Designing a minibinder against a Rhizobiaceae ribosomal-protein-alanine N-acetyltransferase

An exposed stretch of β-strand asks a binder to satisfy backbone hydrogen bonds while fitting the side chains around them. At this site on ribosomal-protein-alanine N-acetyltransferase from Rhizobiaceae, those side chains mix aliphatic and aromatic groups with polar and acidic ones. Nothing here is measured in a lab: both the structures and the effect of each mutation are computed predictions.

Target sequence: MTTIRYAHSEDVPALAEVGMRAWEQAVTGVADLNALRDNARTAFLQFLSANWVKVIVAEDGGRIAGWAAREKLDEEITDLWVDPALQRRGIGTALLAAIEDEMRRSNVETADLQTHARNAPALAFFRNRGYSVNWLSVAYSPKLDRDVESVGLRRQLIEDQPIGYGPGGF

Starting 78-residue minibinder: GRRINGLNIEGIEIRSAEEFEEYLLIRARQKPDSRLTTMEVVRRLARAVKENFPEFAGEPPRIYPDGDLFTVIALRRR

Backbone model:
Amino acid sequence: MTTIRYAHSEDVPALAEVGMRAWEQAVTGVADLNALRDNARTAFLQFLSANWVKVIVAEDGGRIAGWAAREKLDEEITDLWVDPALQRRGIGTALLAAIEDEMRRSNVETADLQTHARNAPALAFFRNRGYSVNWLSVAYSPKLDRDVESVGLRRQLIEDQPIGYGPGGF
Amino acid sequence: GRRINGLNIEGIEIRSAEEFEEYLLIRARQKPDSRLTTMEVVRRLARAVKENFPEFAGEPPRIYPDGDLFTVIALRRR
């Protein structure tokens, strides 16, 4: 059974490890991991240590199974990480629903995020949940010695209504 | 915005290009007889920004596709 809660400061090491495992699976076959692993771990720990109060956690069977966050508490979902060992149990769906509900309660009208254009599982996951392509970008990465292609995805969280002036449109 | 002329990209029609104080705005269309994929169009547009407008190439431009139309927004580097 998946339970959603906010993070505690004591969760930071476990959240970072889940993030690392999910990140490693997501970039497998896309980039050489050994050169990037220590930097990624440092980035997770720095973000989580500074921002754990903004983090939504999914627990399954009393263990941390995933987490999501918005660094600026705006329309950009900056993190959605699910432990690979616990995938396909609806954890990502539950986290996404929870962070979207938080956004709706804060009157945030759209949810935006980005991922690598070559991350087909992430693209399929978000597309099935109402996200569509908003923008594309490409830049050469000297570190990876390749072009990095990014996709911005967007979902409308609060349905827009046409502005009306009452019956008859005056 | 200052209108920019003479931008030529193979396979792509430049409908307008305009420089503003903080960003560059290009509206482009994939030519009907090109065999370019969407990402090939995106790559050519991004390269053109980098090569022709280095002051707007501090970050990769965001390119918004809509059918055969592409809107490019590139921010001035800080």

From the binder's first helix, Met39 lies against target Glu149 and Val42 against target Leu136, while Arg43 touches target Val138 and forms salt bridges with Asp147 and Glu149. In a binder loop, Pro60 rests on target Ala139 and Pro61 makes a backbone hydrogen bond to target Ser137. Along the binder's third strand, Arg62 meets target Trp135, Ile63 pairs its backbone with target Leu136, Tyr64 covers target Asn134 and Trp135, and Pro65 touches target Leu136. Each variant is made from and compared with the running best, initially this design.

Engineered into the running best, the Ile63Phe mutation loosens predicted binding. The backbone hydrogen bond with target Leu136 survives, and the ring adds packing against that residue. The contacts do not explain the loss, though the larger side chain may fit the binder's own fold less well.

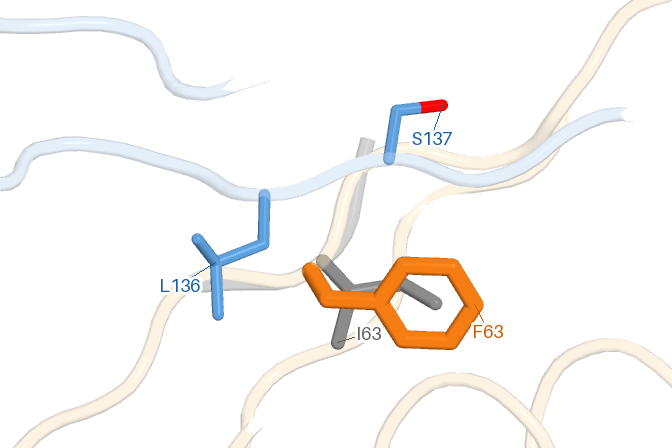
Ile63Phe beside target Leu136 and Ser137, with the old side chain gray, the new one orange and target residues blue. Here and below, any dashes link polar atoms that lie close in one sampled model; the discussion ignores those that don't recur across predictions.

As a result of Pro60His, predicted affinity toward the target falls. Either loop residue lies against target Ala139, so a bulky, polar imidazole may simply be a poor partner for that small methyl group.

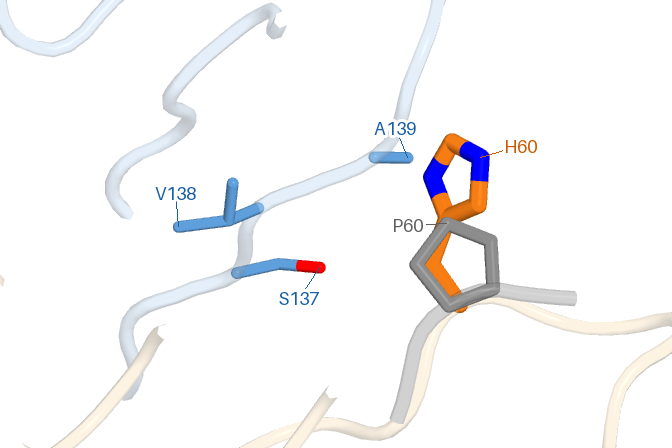
Pro60His with target Ser137, Val138 and Ala139.

Variant Ala46Ile with Pro65Trp, modelled against the target, shows a loss in affinity. In the helix, isoleucine settles against target Val138, which alanine only grazes. Tryptophan keeps the contact with target Leu136, reaches Val133 and pairs its backbone with Asn134. Added contacts evidently need not help, and neither mutation can be blamed alone.

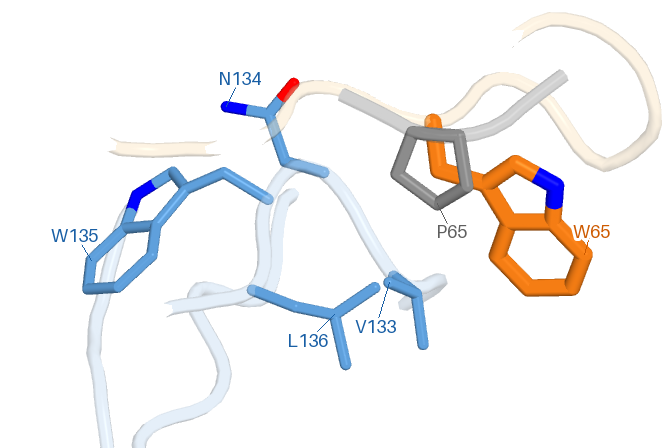
Pro65Trp with target Val133, Asn134, Trp135 and Leu136.

The interaction made by the Met39Phe variant is predicted to gain strength over the running best. Where methionine meets only target Glu149, phenylalanine also reaches Ala117, Leu136 and Val138, and binder Val42 gains contact with target Val138. The rigid ring probably covers this hydrophobic patch better than a flexible thioether does. Met39Phe is carried forward.

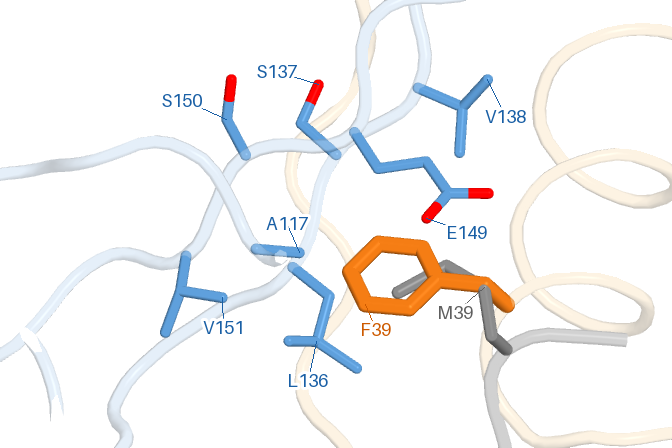
Met39Phe among target residues including Ala117, Leu136, Val138 and Glu149.

Provided Arg62Phe is present, the binder's hold is expected to loosen sharply. Both side chains lie against target Trp135, so the contacts offer no clear cause. Arginine may form a cation–π interaction with the indole that a neutral ring cannot replace.

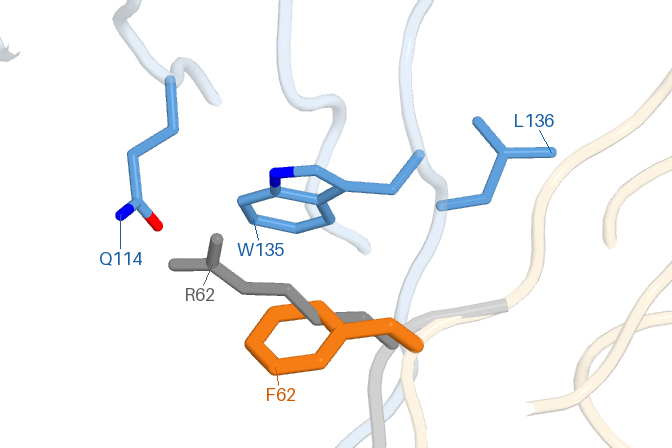
Arg62Phe with target Gln114, Trp135 and Leu136.

Introduced together, Leu36Ala and Val42Ile greatly weaken predicted binding. Binder loop position 36 has no lasting target contact either way. Isoleucine keeps valine's contacts with target Leu136, Ser137 and Val138, but binder Phe39 loses target Val138. The extra carbon may crowd the helix away, or trimming Leu36 may unsettle the fold; this variant cannot separate the two.

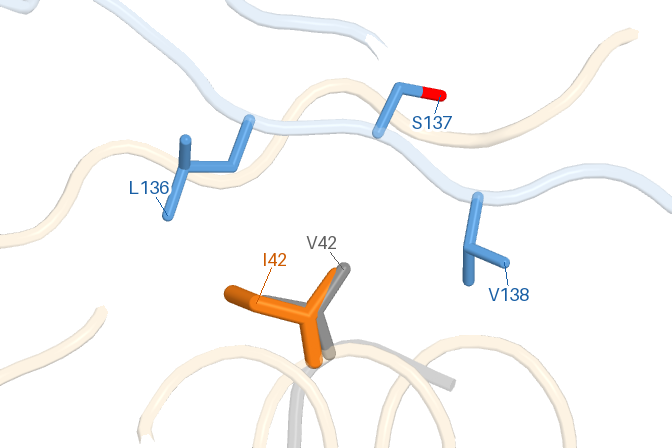
Val42Ile with target Leu136, Ser137 and Val138.

As a result of Tyr23His and Pro60Ala, predicted affinity rises substantially. Position 23, in the binder's second strand, makes no persistent contact with the target before or after, and alanine rests on target Ala139 as proline does. The contacts leave the gain unexplained. Removing proline's ring might relax the loop, but an indirect effect of His23 is also possible. Both mutations join Met39Phe in the running best.

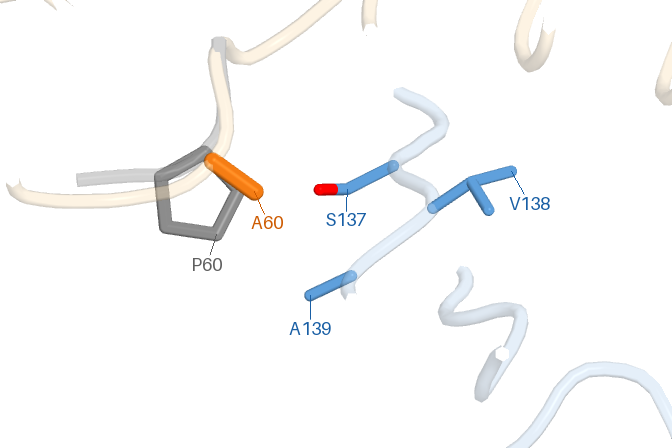
Pro60Ala with target Ser137, Val138 and Ala139.

Variant Val42Met with Pro65Trp shows a large loss in computed affinity. The binder shifts on the target: methionine meets target Val133, Trp135 and Leu136, where valine meets Leu136, Ser137 and Val138. Tryptophan trades packing on target Leu136 for a backbone hydrogen bond with Asn134. Binder Phe39 leaves target Ala117, Val138 and Glu149 for Val133 and Val151, suggesting that the combined bulk pushes the helix off its patch.

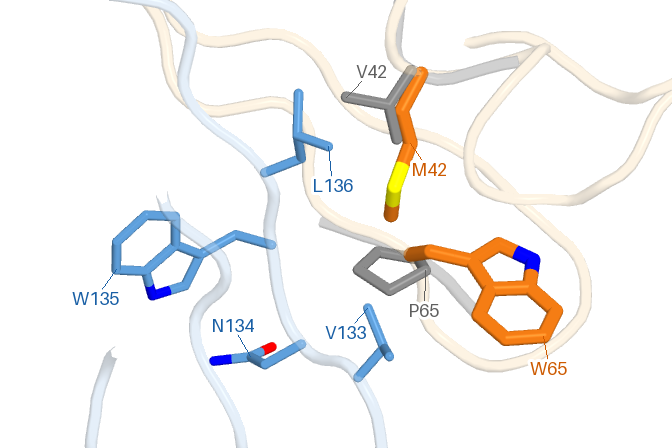
Val42Met and Pro65Trp along target Val133 to Leu136, with the old binder laid onto the new pose.

The interaction made by the Arg62Pro and Ile63Thr variant loses predicted strength against the running best. Proline still touches target Trp135 and threonine still pairs with target Leu136, but binder Pro61 loses its hydrogen bond to target Ser137. Consecutive prolines may distort the start of the strand, although the lost charge or the more polar threonine could also contribute.

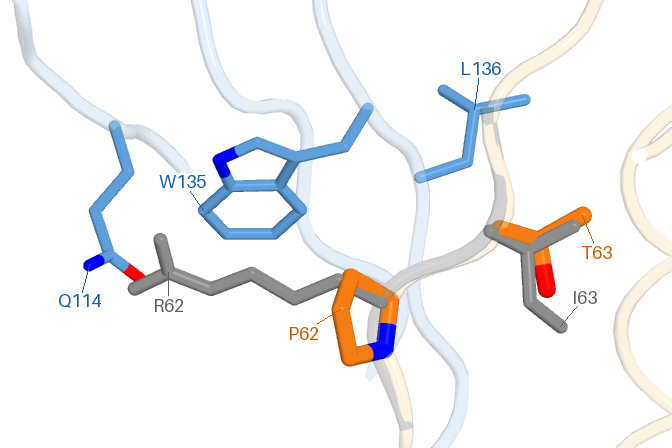
Arg62Pro and Ile63Thr with target Gln114, Trp135 and Leu136.

With Arg43His present, the binder's hold is expected to stay about the same. The salt bridges to target Asp147 and Glu149 give way to packing against Asp147 and a hydrogen bond to Glu149, while contact with Val138 remains. Either the new contacts compensate or the salt bridges contribute little, as is common near solvent. The running best keeps Arg43.

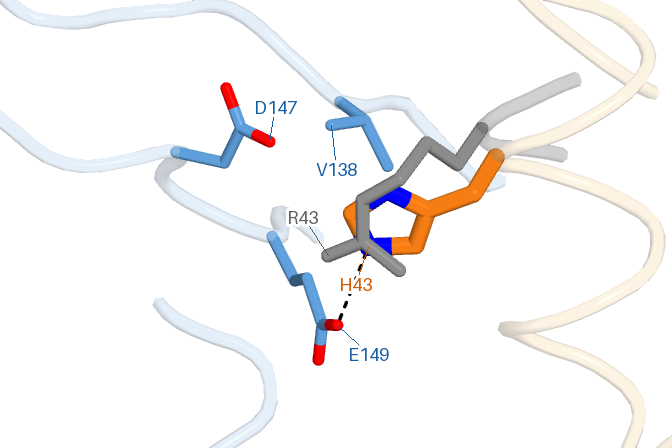
Arg43His with target Val138, Asp147 and Glu149.

Engineered into the running best, the Ala60Ser mutation roughly preserves predicted binding. Serine stays against target Ala139 and adds a hydrogen bond to the backbone of target Val138. That bond may only repay the cost of stripping water from the hydroxyl. Ala60 stays.

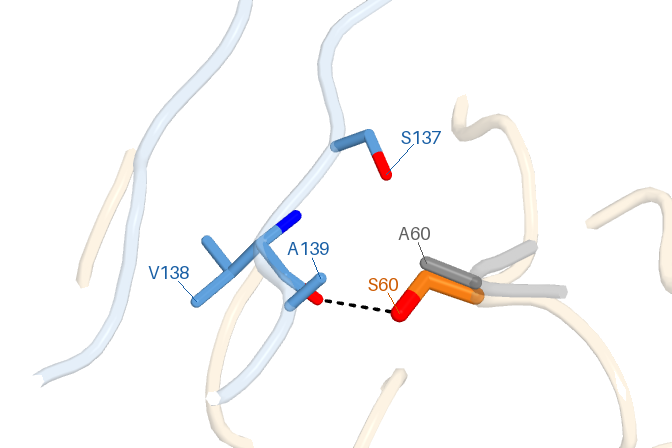
Ala60Ser with target Ser137, Val138 and Ala139.

As a result of Arg43Met and Arg62Tyr, much of the predicted affinity is lost. The pair removes the positive charges facing target Asp147, Glu149 and Trp135. The variant cannot be placed reliably on the target, so its new contacts are unknown.

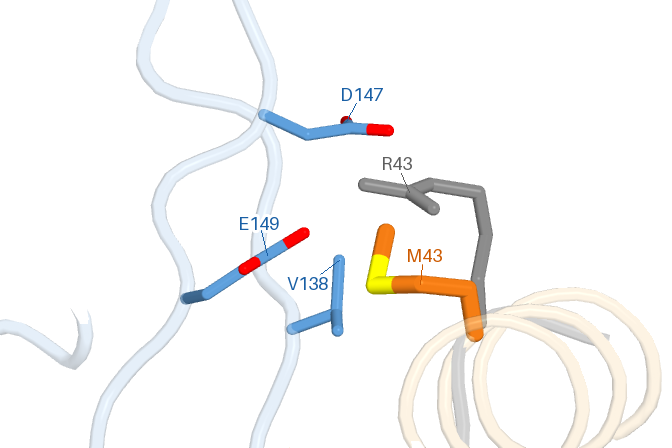
Arg43Met near target Val138, Asp147 and Glu149, with the variant laid onto the earlier design's pose.

Variant Phe39Trp with Arg43Ala, modelled against the target, shows essentially no change in affinity. Tryptophan keeps phenylalanine's partners and adds target Val151, while alanine gives up the salt bridges and scarcely reaches target Val138. Both mutations may be neutral, or a gain from one may offset a loss from the other. Neither is carried forward.

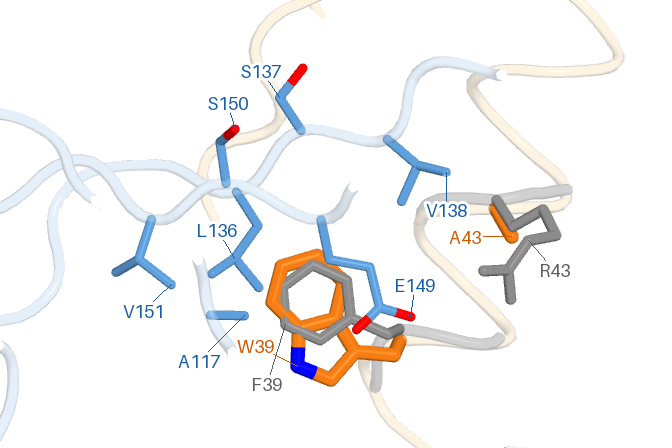
Phe39Trp and Arg43Ala among target residues including Ala117, Leu136, Val138, Glu149 and Val151.

The interaction made by the Arg62Tyr variant is predicted to be far weaker than that of the running best. Tyrosine still lies against target Trp135, as phenylalanine does, which again suggests that arginine's charge or flexibility matters more than contact alone. This mutation could by itself account for the loss seen alongside Arg43Met.

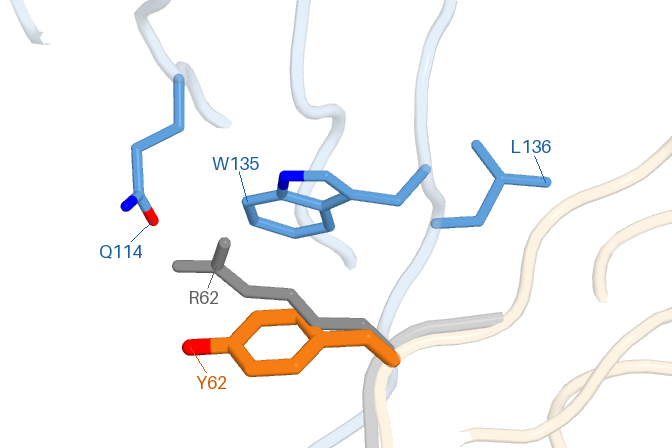
Arg62Tyr with target Gln114, Trp135 and Leu136.

With Ile63Phe present, now in the updated running best, the binder's hold is expected to loosen. As before, the ring adds packing against target Leu136 and the backbone bond is retained. The same result in two backgrounds suggests a local misfit that the contacts do not reveal.

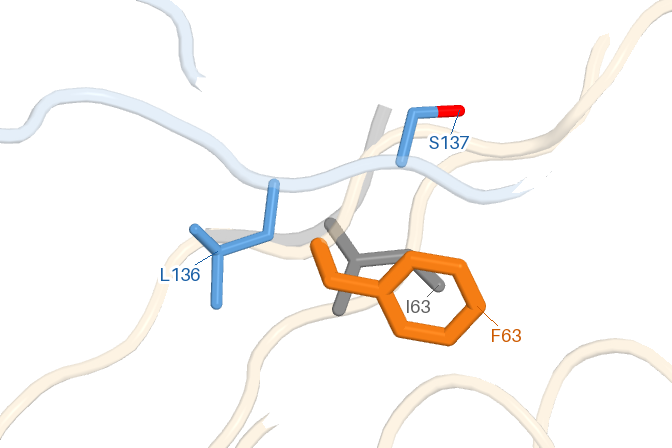
Ile63Phe with target Leu136 and Ser137.

Built into the running best, Ala60Asn and Pro65Val loosen predicted binding severely. Asparagine remains against target Ala139. Valine keeps target Leu136 and adds a backbone hydrogen bond with Asn134, and binder Thr38 gains contact with target Leu136. Nothing in these contacts explains the drop; asparagine may be too large for the loop, or the strand may depend on proline's rigidity.

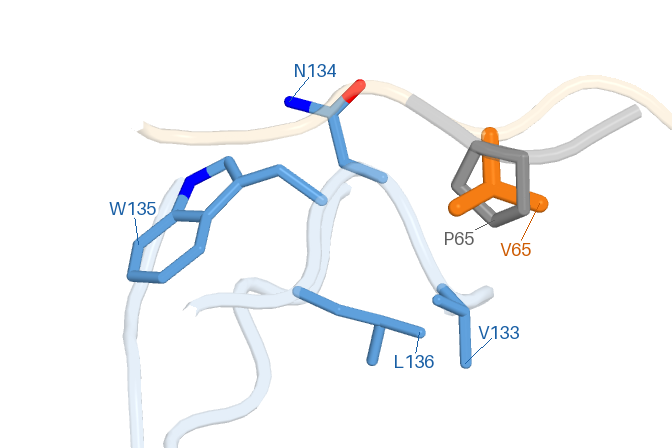
Pro65Val with target Val133, Asn134, Trp135 and Leu136.

The best design overall carries Tyr23His, Met39Phe and Pro60Ala. It is predicted to bind far better than the start, with a confidently modelled interface.

Final sequence: GRRINGLNIEGIEIRSAEEFEEHLLIRARQKPDSRLTTFEVVRRLARAVKENFPEFAGEAPRIYPDGDLFTVIALRRR

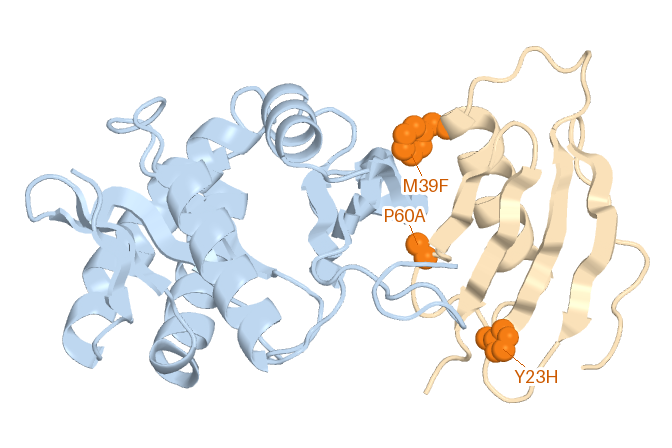
The final complex, with the target pale blue, the binder pale orange and the side chains changed by Tyr23His, Met39Phe and Pro60Ala as orange spheres.

The predictions favor a binder that hydrogen-bonds to target Leu136 and Ser137 through the backbones of Ile63 and Pro61, with Tyr64 over target Asn134 and Trp135. They favor an aromatic ring at binder position 39 across target Ala117, Leu136 and Val138, a compact valine at 42 beside it, and arginine at 62 against target Trp135. Binder position 60 suits a small residue, alanine or serine, although alanine's advantage over proline is seen only together with His23. Position 43 appears more tolerant, and its salt bridges replaceable.

The predictions disfavor phenylalanine or tyrosine at binder position 62, phenylalanine at 63 and histidine at 60. Enlarging Val42 or replacing Pro65 also accompanies a loss every time, though always alongside a second mutation. At this site, an extra contact or hydrogen bond is not enough reason to expect tighter binding.